# A nanobody against a DUF2116 family Zn-ribbon protein

The target, a DUF2116 family Zn-ribbon domain-containing protein from Bacteroidota: MTTTLNCKYCNEPLSGRADKIFCDPYCKSAFQYLKRKEKPKSLFEKVDKQLKLNRKILKQHNKIGVTTVREESLLDEGFNPKYFTNYWKNEKGDVYLFCYEYGFLRKFDKRKKLHRFVLVQWQAYMNSA

The starting nanobody: QVQLQESGGGSVQAGGSLTLSCAASGYTDSIAIMGWFRQAPGKENEGVAAINLINGRATYADSVKGRFTISRDNAKDTVYLRMNSLKPEDTAIYYCASFNILSSSDDALEYWGQGTQVTVSS

Backbone model:
């Protein structure tokens, strides 16, 4: 018993040969194009996209060069603190991580019992450290 | 221990002007950046202006550029926010904050004032 098949691209009923998969060469080409677009991204592309997203989020929240924001707010926007380009350590040992010129430091706010990010922007004095 | 005291808030008609002051006392020689933040009812706290106390550079939110000016008086450890051409949407509680990025611990990283109300009537 042979079941009737539909075109894999346009889903219209197929006629003719029992092994036919596509209506015509156009549907075949369009389907193969879609399958190529489903390929996993390279590590480079994944990291590059996340760093750019991180920088955008940090910039959006830090309009004036310094601010503080709840961790949850940034994470909900897609910020991922594992992805950064460089760091700066102050004299007390606090490590500020940077997505290019926009930096962050995770702190626990004891009064509100939540984690916050202190957002900073790269300054000339950080070049010497 | 840094203590911040805001002053200069009040009510004004749209188009008017106000100047806010923030006096810092305590370990003021460790402060690198001071800034003004505001919170309107039902809205998130937002940065308005900041000044780098080391080099004097000022930065502004886009919504206040050309209308607000932040300045400092290093002799008195005082930061000012001159607000011109005020609009009803500038109505908020304005907070002064200081940030010690150069040397900090969890308890010394940032300090906040109590806030001062600015109300702009249409």
């Amino acid at each position: 018993m042979t079941t009737t098949l539909n075109c894999k691209y346009c889903n219209e009923p197929l006629s003719g040969r029992a092994d036919k998969i596509f209506c015509d060469p156009y549907c075949k080409s369009a389907f193969q194009y879609l399958k190529r677009k489903e390929k996993p991204k390279s590590l480079f592309e994944k990291v590059d996209k996340q760093l750019k997203l991180n920088r955008k989020i940090l910039k959006q929240h830090n309009k004036i060069g310094v601010t503080t924001v709840r961790e949850e707010s940034l994470l909900d926007e897609g910020f991922n603190p594992k992805y950064f380009t460089n760091y700066w350590k102050n004299e007390k040992g606090d490590v500020y991580l940077f997505c290019y010129e926009y930096g962050f430091l995770r702190k626990f706010d004891k009064r509100k019992k939540l984690h916050r990010f202190v957002l900073v922007q790269w300054q000339a004095y950080m070049n010497s450290a | 221990q840094v203590q911040l005291q805001e002053s200069g808030g009040g009510s004004v008609q749209a188009g008017g002007s106000l100047t806010l002051s923030c006096a810092a006392s305590g370990y003021t020689d460790s402060i690198a950046i001071m800034g003004w933040f505001r919170q309107a009812p039902g809205k998130e706290n937002e940065g308005v202006a900041a000044i780098n106390l080391i080099n004097g550079r000022a930065t502004y939110a886009d919504s206040v550029k050309g209308r607000f000016t932040i300045s400092r008086d290093n002799a008195k450890d005082t930061v000012y926010l001159r607000m011109n051409s005020l609009k009803p949407e500038d109505t908020a509680i304005y907070y002064c904050a200081s940030f010690n990025i150069l040397s900090s611990s969890d308890d010394a990283l940032e300090y906040w004032g109590q806030g001062t109300q600015v109300t702009v009537s249409s």

The site lay on the target's strands around V66, Y96 and V120, with neighboring loops and a helical stretch at Y125. From the binder's CDR3, F99 lay against target V66, I101 against Y96 and V120, L102 against Y125, and E110 against T68. CDR1, CDR2 and the framework added contacts along target I64 to T67.

Every structure and outcome here was computed, and none was measured at the bench. Numbering runs sequentially along each chain, without an antibody scheme. Changes always refer to the binder, and each set was made on the working design, the best one up to then.

## CDR3 and the target's strands

The first design was L102P + D106N. L102 had rested on target Y125, while D106 had no steady partner. As a result of the pair, much predicted affinity was lost. The model could not place the binder reliably. Proline removes a backbone NH and restricts the loop, which may have mattered, though the two changes were not separated.

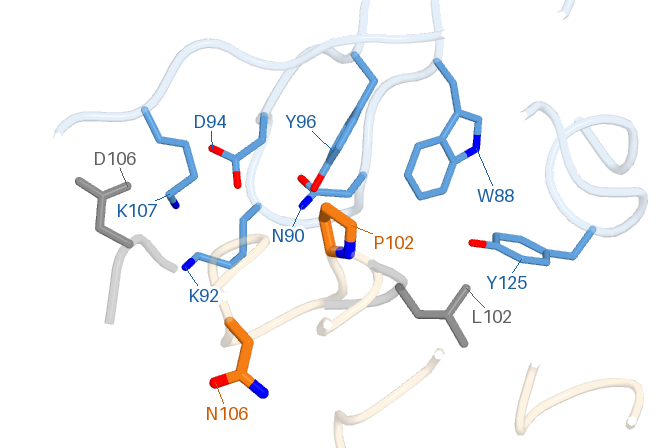
L102P + D106N near target W88, N90 and Y125, with old side chains in gray, new ones in orange and target residues in blue. Only one of the repeated predictions is pictured each time, with dashes for its possible hydrogen bonds; the discussion ignores those that don't recur across predictions.

I101L + S104N + E110N came next. I101 had hydrogen-bonded through its backbone to target N90 and lain against Y96 and V120; S104 had grazed target K92, and E110 had touched T68. The prediction placed this design far below the working design, with no dependable binding mode. Leucine is greasy like isoleucine but branches farther out, so shape was one suspect, and the lost charge at 110 another.

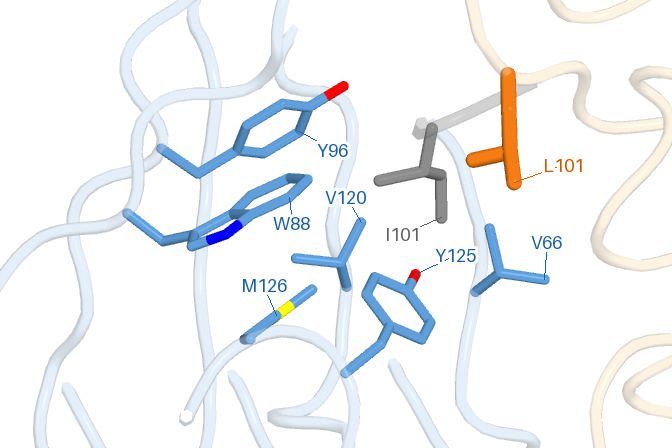
I101L overlaid on the earlier pose, among target V66, Y96 and V120.

In A32Y + F99L, the alanine had made no steady contact and the phenylalanine had covered target V66. When these were introduced, predicted binding declined sharply. The complex became uncertain. Losing the flat ring over V66 could explain it, as could crowding from the new tyrosine.

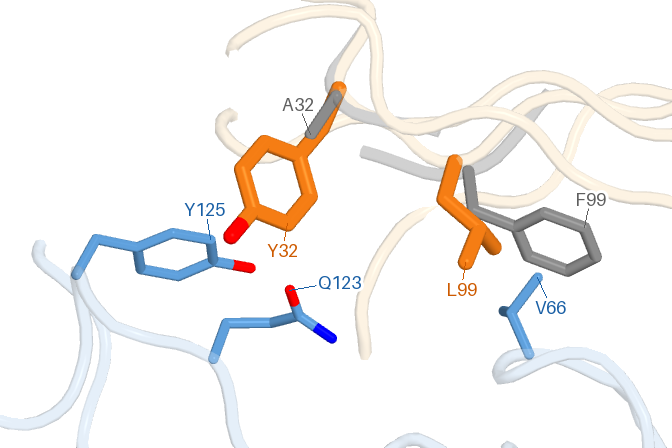
A32Y + F99L overlaid on the earlier pose, near target V66, Q123 and Y125.

R57Q + F99W + I101L replaced an arginine with no steady partner, the ring on target V66, and the isoleucine on target Y96 and V120. For this binder, predicted association was disfavored relative to the working design. No arrangement was reliable. With both a larger and a smaller residue at 99 now in weaker designs, a close fit there seemed possible, though I101L confounded the reading.

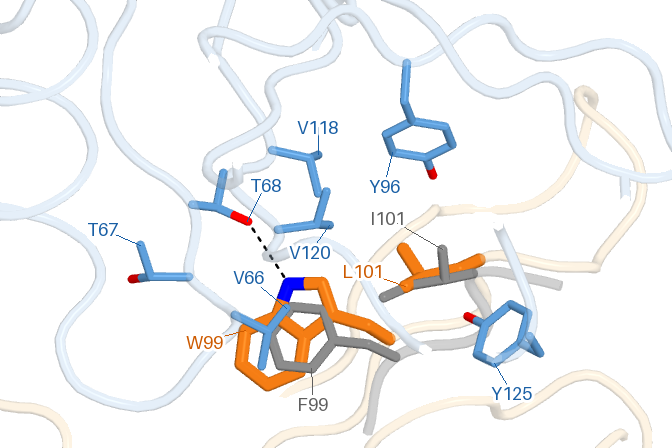
F99W and I101L beside target V66, Y96 and V120.

T59Y + I101Y + E110F put aromatic rings where the binder had touched target I64, the Y96/V120 patch and T68, respectively. The combination was predicted to worsen binding greatly, and its placement was unresolved. The interface may have lacked room for so much extra bulk.

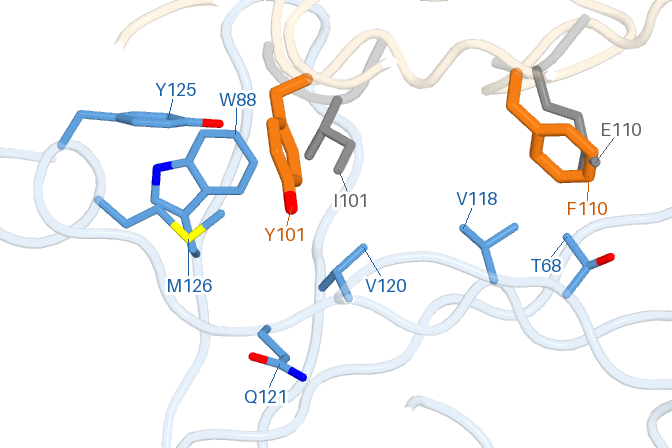
I101Y and E110F with target T68, W88, V118 and V120.

## The middle of CDR3 and its flanks

L102S + D106F changed the leucine on target Y125 and the unengaged aspartate. Predicted affinity fell steeply as a result, and no convincing complex emerged. Serine, like proline, offers less nonpolar reach toward a tyrosine ring than leucine, although both designs also gave up D106.

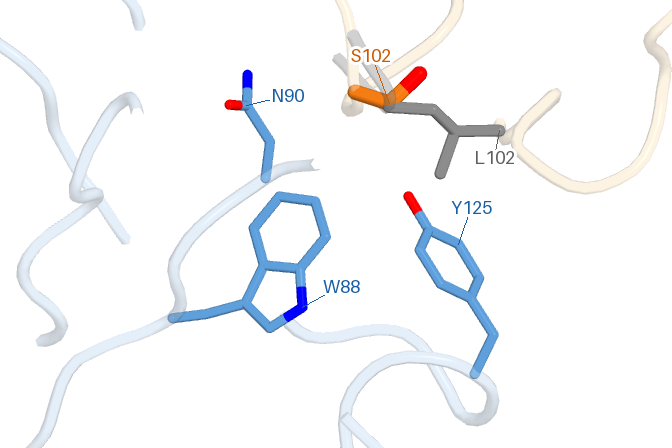
L102S near target W88, N90 and Y125.

A32S + N100D altered two residues that had no steady contact with the target. This design came out above the working design in the prediction and replaced it. Neither new side chain engaged the target, but elsewhere L102 gained a backbone-to-backbone hydrogen bond with target E91, S103 settled against that same glutamate, and D107 formed a salt bridge to target K110. I inferred an indirect effect on CDR3 conformation, without being able to credit either change alone.

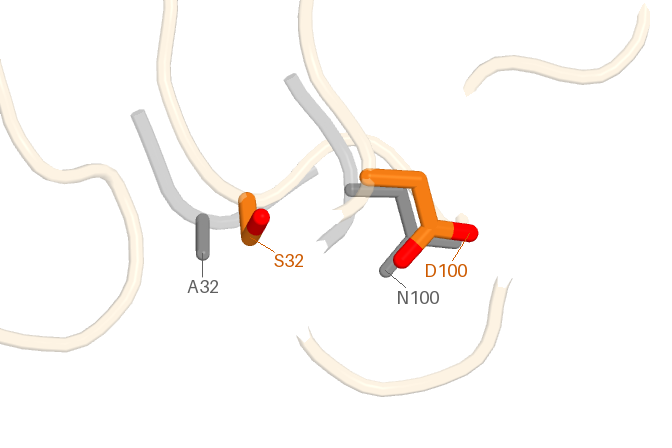
A32S + N100D, with no target residue close enough to be drawn.

I101L + L109F was built on that new background. I101 still held target N90, Y96 and V120, and L109 lay against target K107 and V118. With the pair introduced, modelled binding declined severely and the docking became unreliable. I101L had now accompanied a loss with different partners each time, which strengthened the suspicion that the patch preferred isoleucine's shape.

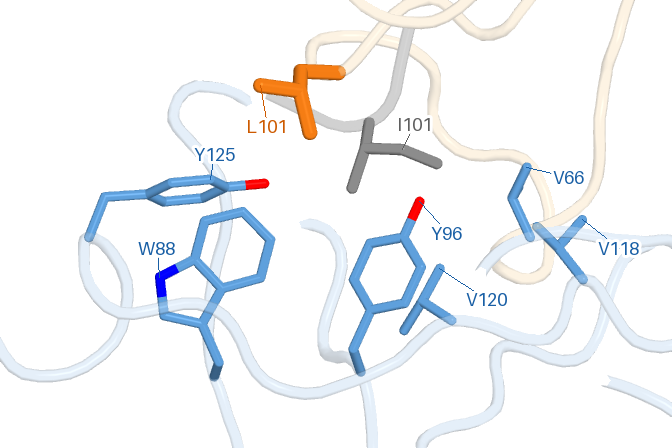
I101L overlaid on the earlier pose, among target W88, Y96 and V120.

In R57Q + S103L, the arginine had only brushed target Q123 and the serine had leaned on target E91. Predicted association was about on par with the working design, which was retained. Q57 still brushed Q123, and L103 still leaned on E91. Both positions probably had space around them, and a nonpolar side chain would have little to gain beside a glutamate.

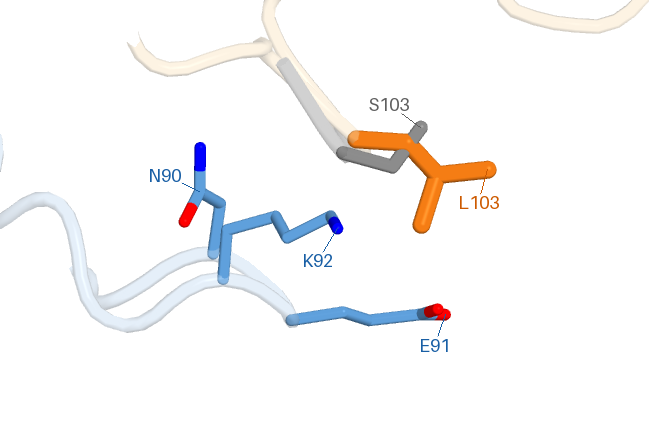
S103L beside target N90, E91 and K92.

F99L + I101W + S105N changed the ring on target V66, the isoleucine on target Y96 and V120, and a serine loosely near target K92, D94 and K107. Together they worsened predicted binding greatly, leaving no trustworthy complex. Shrinking one hydrophobic residue evidently did not compensate for enlarging its neighbor, perhaps because each fitted its own surface.

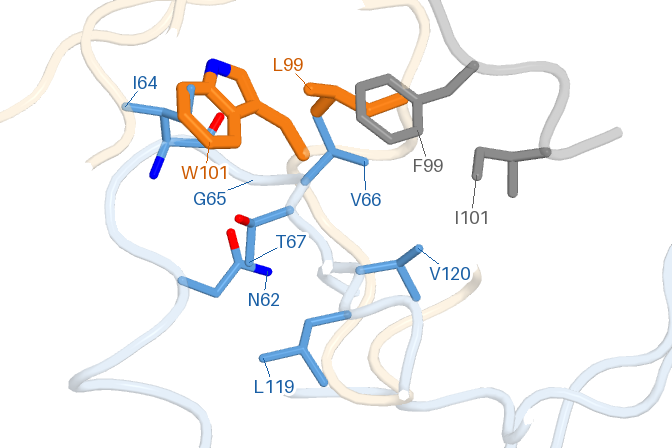
F99L and I101W overlaid on the earlier pose, near target I64, V66 and V120.

## CDR2 and the second half of CDR3

N55I + S103P + D107I replaced a glancing contact with target Q123, the contact with target E91, and the salt bridge to target K110. A large loss of predicted affinity resulted, and the binder's position was undetermined. Isoleucine cannot pair with a lysine's charge, and proline may have distorted the backbone next to L102's hydrogen bond.

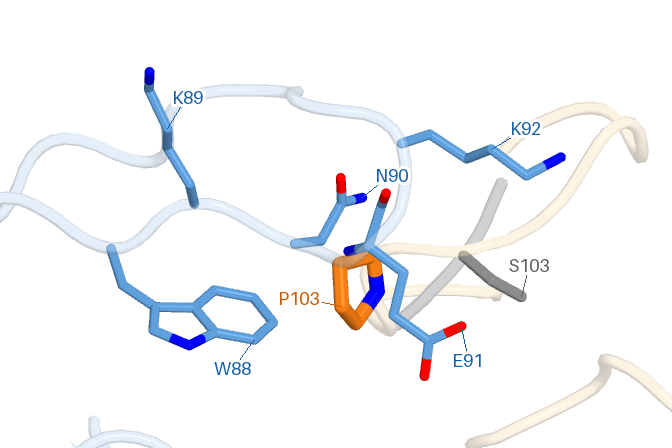
S103P overlaid on the earlier pose, beside target N90, E91 and K92.

In N55L + L109M, the asparagine had skimmed target Q123 and the leucine had sat on target K107 and V118. The prediction put this design far below the working design and gave no firm placement. These modest contacts did not readily explain so large a drop. Flexible methionine may have fitted less well, or position 55 may have disfavored a greasy side chain.

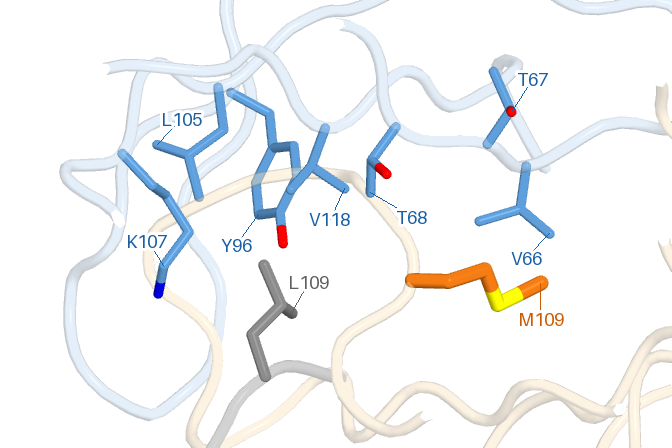
L109M overlaid on the earlier pose, near target L105, K107 and V118.

I54V + S103E changed residues resting on target Y125 and E91, respectively. When they were introduced, predicted binding held roughly steady, and the working design stayed. V54 no longer made a steady contact, and E103 lay against E91 despite their like charges. The I54 contact thus appeared dispensable, and position 103 seemed fairly indifferent to side-chain polarity.

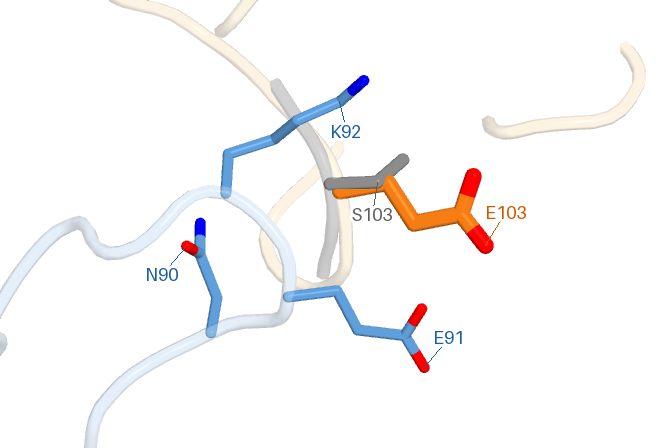
S103E beside target N90, E91 and K92.

T59I + I101V + S104A altered the threonine on target I64, the isoleucine on target Y96 and V120, and a serine skirting target N90, K92 and D94. Modelled association was strongly disfavored, with no settled binding mode. Valine keeps isoleucine's branching but is a carbon shorter, so it may have underfilled the patch; the other changes could also have contributed.

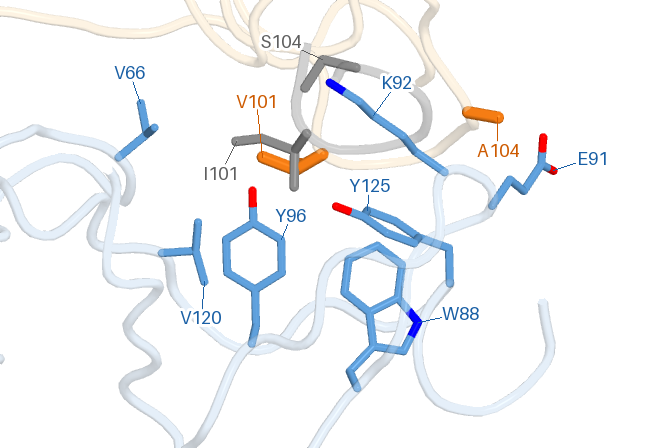
I101V and S104A with target K92, Y96 and V120.

## The loops facing target V66 and N90 to K92

S104L + D107S + L109F changed that same serine, the aspartate paired with target K110, and the leucine on target K107 and V118. The set was predicted to weaken binding greatly, and the complex was again ill defined. Phenylalanine at 109 may have crowded the target's strands, but the loss of two polar loop residues was also a candidate.

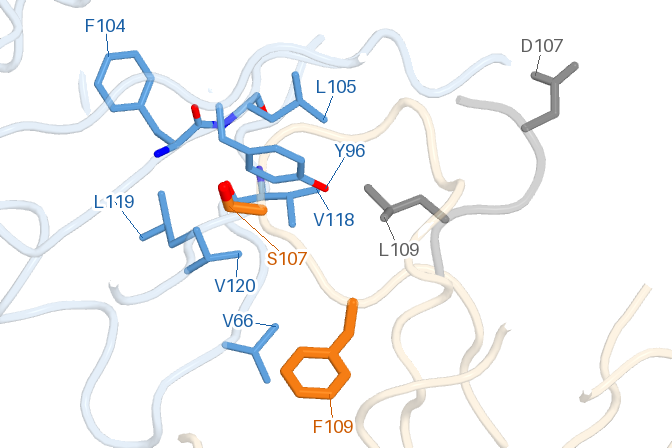
D107S and L109F overlaid on the earlier pose, near target Y96, L105 and V118.

In I33A + N55D + S103G, the isoleucine had pressed on target V66, the asparagine had grazed target Q123, and the serine had leaned on target E91. As a result of these changes, predicted affinity rose greatly, and this became the working design.

A33 now only brushed V66, D55 had no steady partner, and G103 lightly touched target N90, E91 and K92. Elsewhere, N52 gained a hydrogen bond to target Q123, W112 reached target T68, and D107 lost its salt bridge to target K110 while gaining a backbone hydrogen bond to K92. Less bulk and glycine's backbone freedom may have let the binder seat more closely, though no change was tested alone.

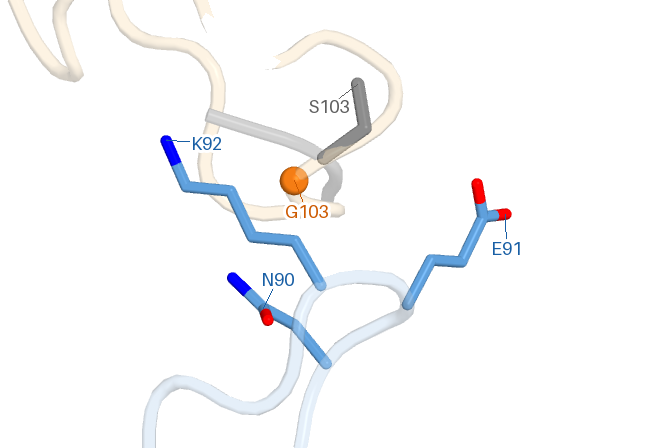
S103G beside target N90, E91 and K92.

D100Y + L102Y + E110H followed. D100 had no steady contact; L102 lay against target W88 and Y125 and bonded to E91's backbone; E110 touched target T68 and formed a salt bridge with K107. This design fell far below the working design in the prediction, without a reliable placement. Histidine could not replace the negative charge, and the tyrosines may have overfilled or reshaped the loop.

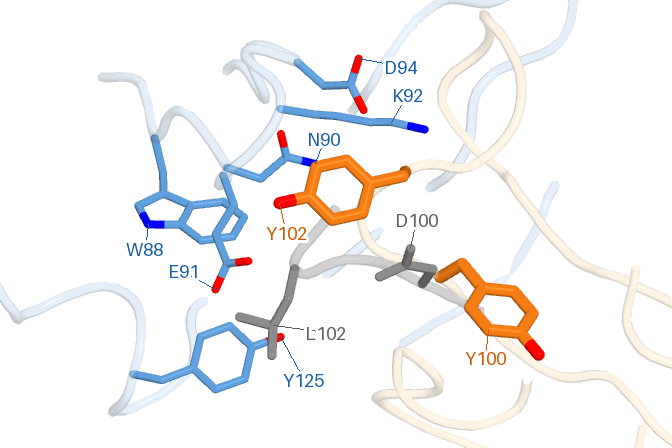
D100Y and L102Y overlaid on the earlier pose, near target W88, E91 and Y125.

A33K + I101D + G103A replaced the alanine near target V66, the glycine near target N90 to K92, and I101, by then nestled among target V66, W88, Y96 and V120. With these introduced, predicted binding declined sharply and no credible complex remained. Burying an aspartate in that nonpolar patch was a likely cost, though the added bulk at 33 and 103 could not be excluded.

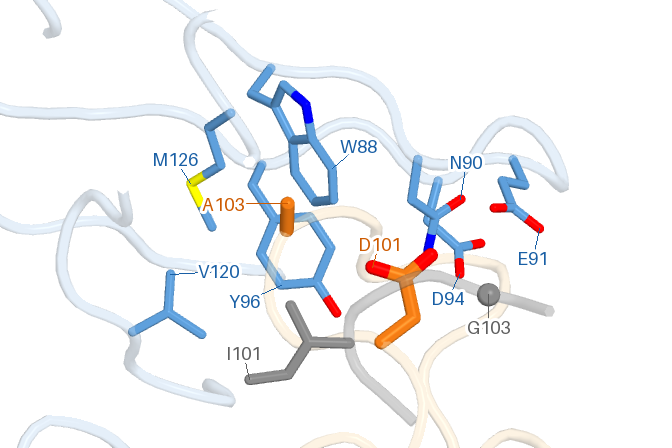
I101D and G103A overlaid on the earlier pose, with target W88, N90, Y96 and V120.

## The whole interface

The best design carried A32S + I33A + N55D + N100D + S103G. It was predicted to bind far better than the start, with a confidently modelled interface.

Its sequence: QVQLQESGGGSVQAGGSLTLSCAASGYTDSISAMGWFRQAPGKENEGVAAINLIDGRATYADSVKGRFTISRDNAKDTVYLRMNSLKPEDTAIYYCASFDILGSSDDALEYWGQGTQVTVSS

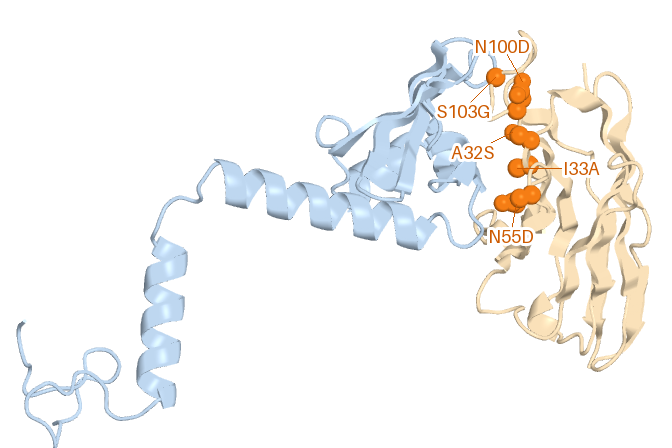
The final complex, with the target in pale blue, the binder in pale orange and the changed side chains as orange spheres.

The predictions favored a hydrophobic CDR3 core of particular shape: F99 on target V66, I101 among target V66, W88, Y96 and V120, L102 against target W88 and Y125, and L109 on target V118. They also favored keeping E110 beside target T68 and K107. Every design that altered one of these positions fared worse, although always with other changes present.

Around that core, the favored design made backbone hydrogen bonds from binder residues 101, 102, 105 and 107 to target N90, E91 and K92. Binder F37, A50 and T59 covered target I64, W112 met target T68, and N52 bonded to target Q123. Small residues at 32, 33 and 103 and aspartates at 55 and 100 came with the predicted gains, probably by helping the loops settle. Conservative changes at 54 and 57 were tolerated, as were leucine and glutamate at 103.

The predictions argued against proline in the middle of CDR3, added aromatic bulk, a charge at 101, and even near-equivalent swaps in the core. They favored leaving those side chains intact and adjusting the residues around them.